Editing a minibinder against phosphatidylethanolamine-binding protein

The surface of phosphatidylethanolamine-binding protein covered by this binder consisted mostly of loops, together with a tryptophan on a strand. It mixed nonpolar side chains, including several prolines, with charged residues and exposed backbone. The binder was a helical protein of 92 residues. All structures and effects described here were predicted by a model, and none was tested in the laboratory.

Target sequence: MPLTLSTTAFASGQPIPAKYSCRGQDVSPHLAWTDPPVATLSFALIMDDPDAPVGTWVHWVLFNIPASTRSLNEGVPTNAALADGSLQGITSARSHGYHGPCPPSGTHRYFFKLYALDSMLALSDNADKNQLLKGMEGHILAQSELMGTFSK

Starting binder sequence: MSPEERRELRRMRRYVREFLEALEEVEELLEEALERRRRQEQGGPADPAAAAANSREILRLHQWRVDLRLEMRALLRKANPAVARHFRRVFQ

Predicted complex (target, then binder):
């Protein structure tokens, strides 16, 4: 049974509603997952856009999500430290927490990548995507990906 | 200018134009929202819920403007210096 990431906000591969973008409320969408490996001790989540003019633009870095967690409500606070012990690292906007799709033109793909890990990570909230990926090396039990699009 | 640099310049002109057009849209919306707030503060009584919604919109539009500027600056910073100099006025 593979780890499966899903959302109530949009169908896989379909447009992300403007609510979750710079053209709306700019809040994170609801996310949920099922079937994590039994050895899971934490989760990490990365949202990024590989289609940005600069290359990859990182929209969300979240890690040390508790092993018991199975969903994130819409509108996760943008604090670096969350009440459940999760940490939010540094995005390409040089800030913590989710910021939504904001392409100046065209249709971009936005990937939500969930990782089930066999440890908590000894990283601070200053960690960016690359430092998170490096910290996860050797600890990834499973991963799942959800993609939505957004057009100006 | 090399052929490669000329191709990059054409792409960059397109991207910068699109960013500037989006910024112009944000500025227009922000001016409208600020005008609504000014009228309310000058004694035209408004529904408190509408005033709160307008205040949230002003904050959202400020954030949208910041996000657009950050991405455009990141793009120009990454560009070949020979190309980037053609956009110096956009940022300074």

In the starting complex, the binder's first helix placed Y15 against target P53 and F19 against target P104. From the same helix, E18 hydrogen-bonded to target S105 and E25 formed a salt bridge with target R23. On the second helix, R60 and K78 hydrogen-bonded to the target's backbone, W64 lay against target C22, R23 and C102, and L70, E71 and L75 met target A93, W57 and P53, respectively. Each design was made from, and compared with, the best binder so far, called the reference.

The first design carried A74V, on the second helix, and was predicted to stabilize the complex. Alanine had only grazed target V54 and W57, whereas valine rested against both, so its extra methyl groups probably filled a small nonpolar gap. Binder L70 also gained contact with target W57, while binder K78 lost its packing against target V54. This design became the reference.

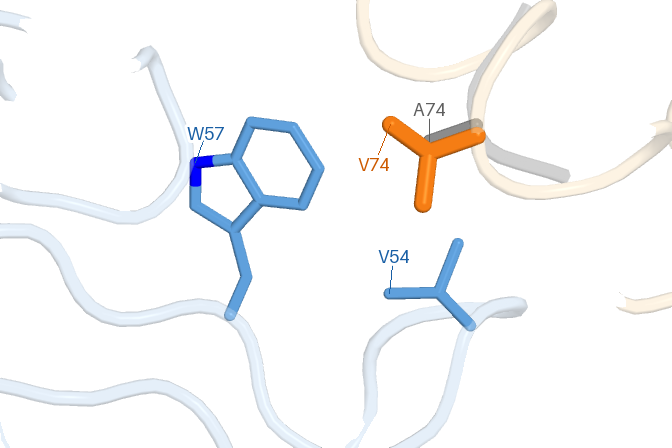
A74V beside target V54 and W57, with the old side chain in gray, the new one in orange and target residues in blue. In every panel, a dashed line is a polar contact in that particular model; only those that persist from model to model count as bonds in the text.

With L70F/E71Y, also on the second helix, computed binding went down sharply. In the reference, L70 had lain against target W57 and A93, and E71 against W57. The edited binder could not be placed reliably on the target. Two aromatic rings may have crowded the tryptophan, although this design could not apportion the loss between them. Neither edit was kept.

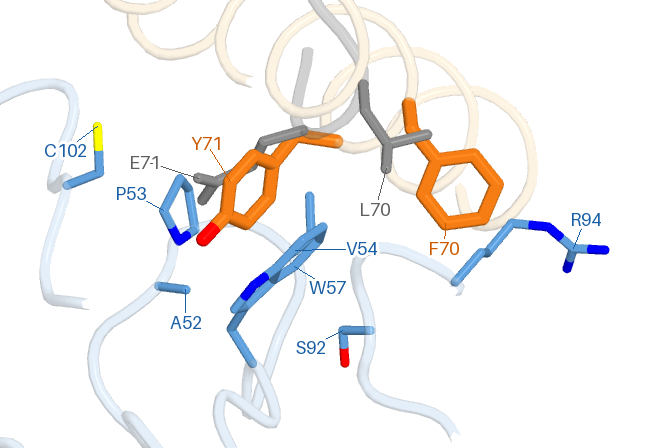
L70F/E71Y with target A52, P53, V54, W57, S92, R94 and C102.

E18D, on the first helix, left computed binding essentially unchanged. The shorter aspartate preserved the hydrogen bond and packing with target S105 and added contact with target P104. Either acid therefore seemed able to serve the serine's hydroxyl. The reference kept E18.

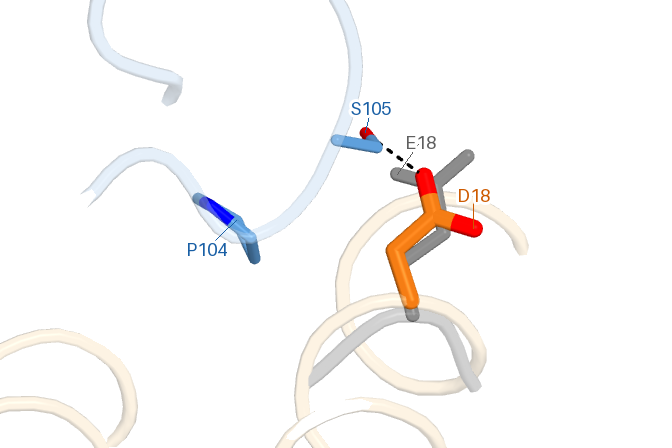
E18D next to target P104 and S105.

The pair E25D/R60Y was strongly disfavored by the calculation and was dropped. On the first helix, E25 had paired with target R23. On the second, R60 had hydrogen-bonded to the backbone of target C22 and leaned on R23 and G24. No dependable arrangement emerged for the variant. Aspartate may have been too short for the salt bridge, or tyrosine a poor substitute for a long, flexible hydrogen-bond donor.

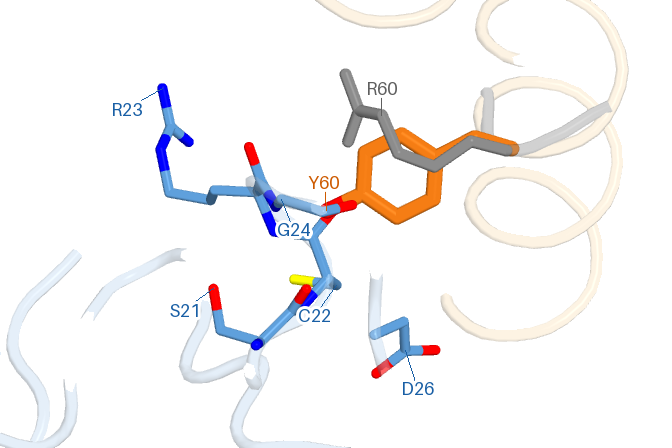
R60Y, with the variant overlaid on the reference pose, near target S21, C22, R23, G24 and D26.

L68I, on the second helix, made no appreciable difference to predicted stability. Leucine had only brushed target C102, and isoleucine made no lasting contact. Binder R60 also lost its packing against target G24. Position 68 appeared to contribute little directly, and the reference stood.

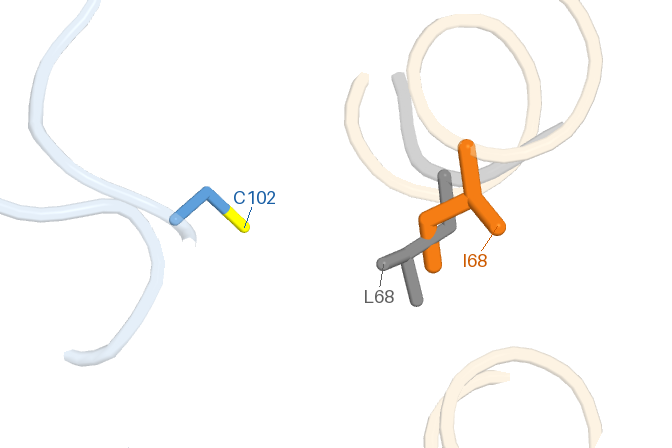
L68I and target C102.

V74Y was predicted to destabilize the complex severely. Valine had fitted against target V54 and W57, but with tyrosine the binder's placement became uncertain. Taken with alanine, this suggested a space of limited size, which alanine underfilled and a phenol ring overfilled. V74 stayed.

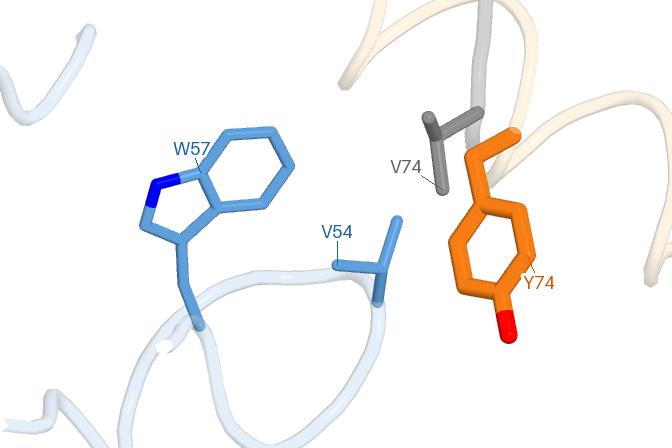
V74Y beside target V54 and W57.

The next design carried E71Y alone, and computed binding fell steeply. Glutamate had rested against target W57, whereas the tyrosine variant had no well-defined position on the target, perhaps for lack of room. This edit was thus enough to cause a loss like that of L70F/E71Y, which left the effect of L70F unknown. The reference retained E71.

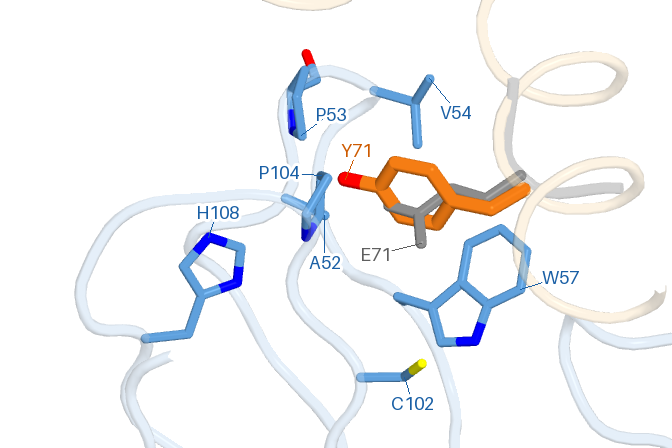
E71Y among target A52, P53, V54, W57, C102, P104 and H108.

The calculation heavily disfavored F19L/E25S, both on the first helix. F19 had lain against target P53 and P104, and E25 had formed its salt bridge with target R23. The variant's geometry was too uncertain to assign new contacts. Aromatic rings pack well against proline, and serine lacks glutamate's charge and reach, so either edit could have been costly. Both were discarded.

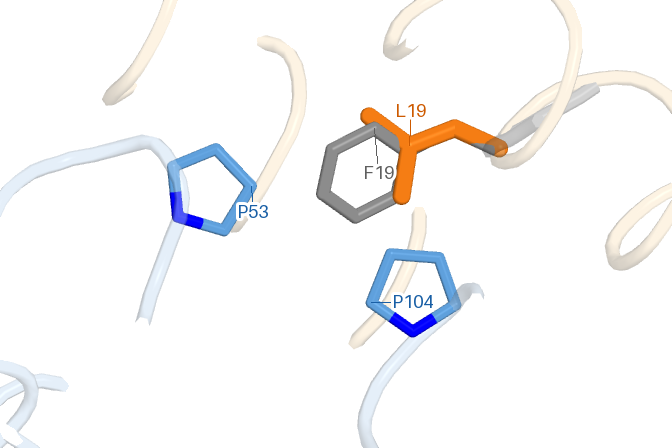
F19L, with the variant superimposed on the reference pose, beside target P53 and P104.

With H86E, on the third helix, computed binding went down. Neither histidine nor glutamate touched the target consistently, so the contacts did not explain the result. H86 was retained.

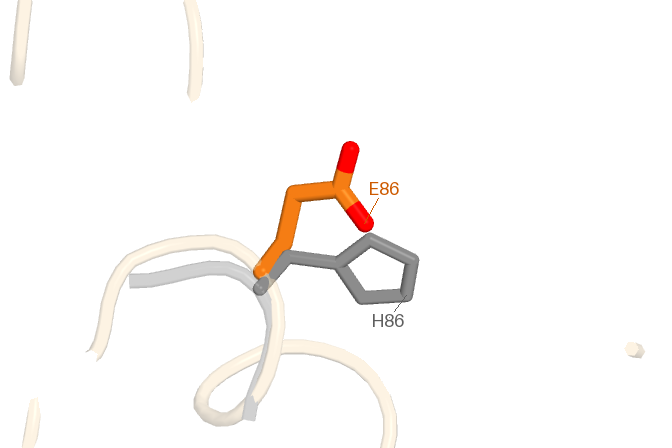
H86E, with no target residue near enough to be drawn.

E18I was predicted to destabilize the complex greatly and was not kept. Glutamate had hydrogen-bonded to target S105, which an isoleucine side chain cannot do, and the variant yielded no trustworthy bound structure. Since aspartate had been tolerated, a polar acceptor seemed more important here than length, although isoleucine's branched shape may also have fitted poorly.

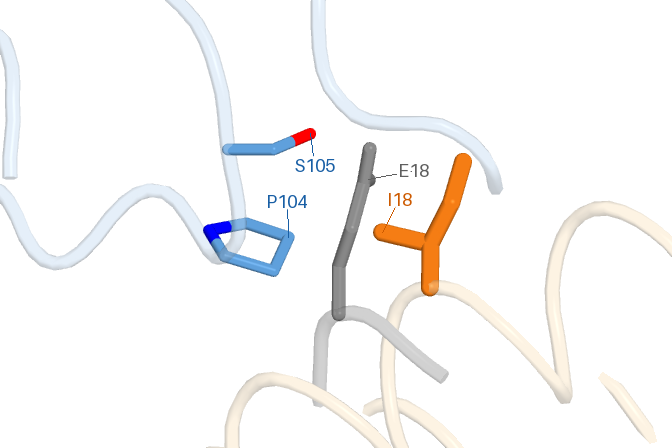
E18I next to target P104 and S105.

Computed binding dropped far below that of the reference with F19K/E71K. F19 had contacted target P53 and P104, and E71 target W57, but the model could not settle where the edited binder sat. Lysine at 19 would bring a charge to a nonpolar patch, and lysine at 71 would reverse the charge beside the tryptophan. Either could have contributed, and the reference stayed as it was.

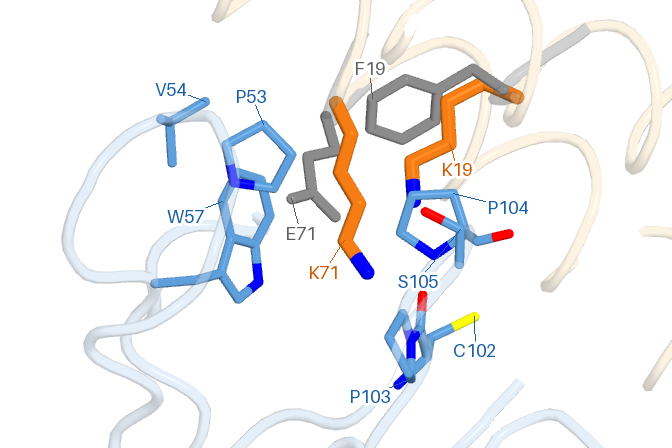
F19K/E71K, with the variant overlaid on the reference pose, among target P53, V54, W57, C102, P103, P104 and S105.

The pair E18D/L70M was favored by the calculation. As before, D18 kept the hydrogen bond to target S105 and added contact with target P104. Leucine at 70 had pressed against target W57 and A93, while methionine spread lighter contacts over W57, S92, A93 and R94. Because E18D alone had been neutral, the gain probably came from L70M or from the combination. Flexible methionine may have followed this loop more easily, though such light contacts offered only a partial explanation. Both edits entered the reference.

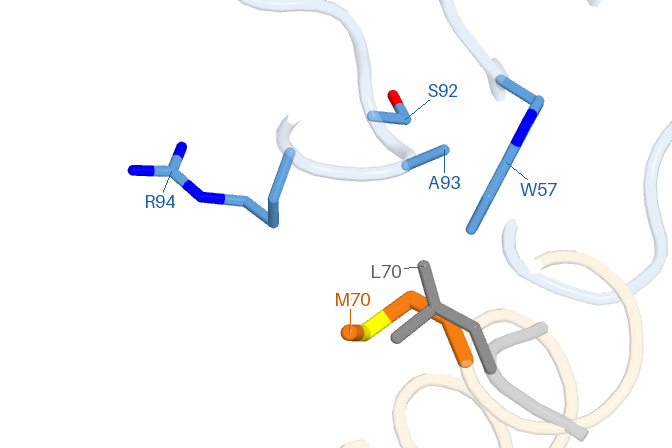
L70M with target W57, S92, A93 and R94.

A22D, on the first helix, was predicted to stabilize the complex greatly. Alanine had made no persistent contact, whereas aspartate formed salt bridges with target R23 and K152 and rested against target P104. Binder Q63 also gained contact with target H99. The likely reason for the gain was that a previously idle position now offered negative charge within reach of positive target side chains. This design became the reference.

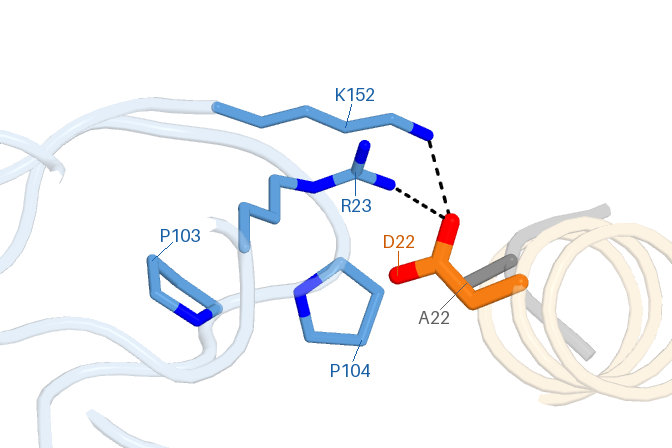
A22D with target R23, P103, P104 and K152.

E25W sent computed binding down sharply. The salt bridge to target R23 disappeared, and tryptophan found no stable contact in its place. Binder D22 also lost its packing against target P104, and binder D67 came close to the like-charged target D26. The acid at 22 had apparently not made the one at 25 redundant, and E25 stayed.

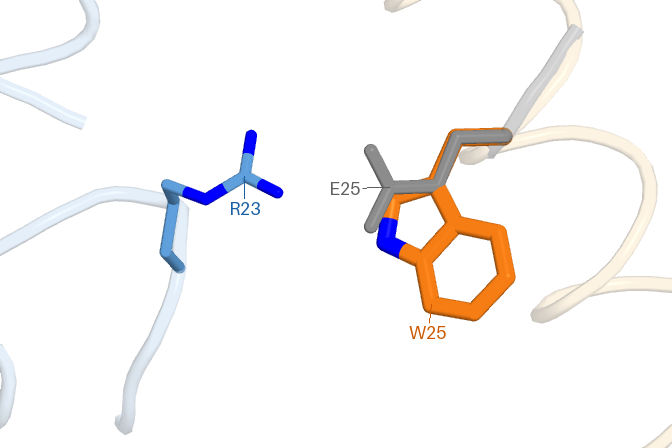
E25W and target R23.

The calculation disfavored D67S/M70I, on the second helix. Serine, like aspartate, only skimmed target W57, A93 and H99. Isoleucine lay against target W57, A93 and R94, as methionine did in this reference. Elsewhere, binder E71 gained contact with target V54, while binder V74 lost contact with target W57. That shift may have loosened the fit around the tryptophan, but it could not be assigned to either edit. Neither was carried forward.

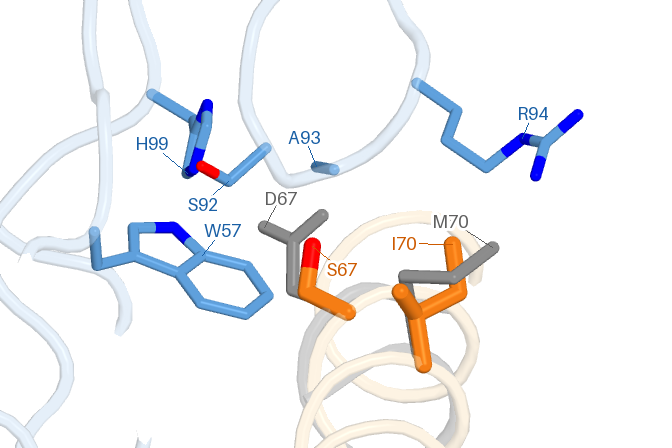
D67S/M70I with target W57, S92, A93, R94 and H99.

The best design overall was therefore E18D/A22D/L70M/A74V. Its computed binding was far above that of the starting binder, and its interface was predicted with confidence.

Final binder sequence: MSPEERRELRRMRRYVRDFLEDLEEVEELLEEALERRRRQEQGGPADPAAAAANSREILRLHQWRVDLRMEMRVLLRKANPAVARHFRRVFQ

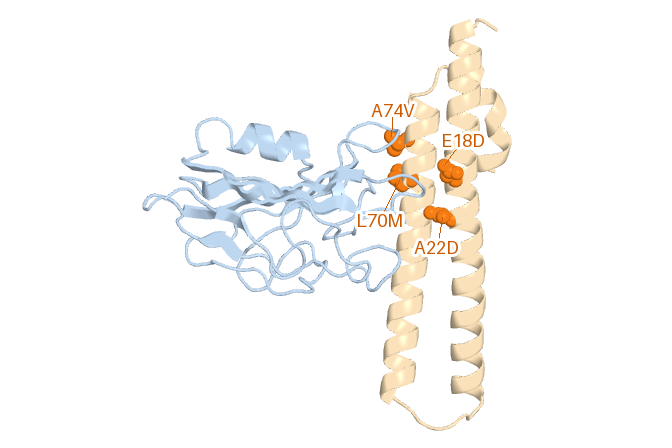
The whole final complex, with the target in pale blue, the binder in pale orange and the side chains that differ from the start as orange spheres.

Against this target, the predictions favored a row of acidic side chains on the binder's first helix: aspartate or glutamate at 18 for target S105, aspartate at 22 for target R23 and K152, and glutamate at 25 for R23. On the second helix they favored nonpolar side chains of modest bulk around target W57, namely valine at 74 and, in the company of D18, methionine at 70, with glutamate retained at 71. Binder F19 against target P104 and binder R60 at the target's backbone seemed worth preserving, although both were changed only in paired edits. Binder Y15, Q63, W64, L75 and K78 completed the modelled interface but were never varied. The predictions argued against tyrosine at 71 or 74, against trading the acids for isoleucine at 18 or tryptophan at 25, and, for no evident interface reason, against glutamate at 86.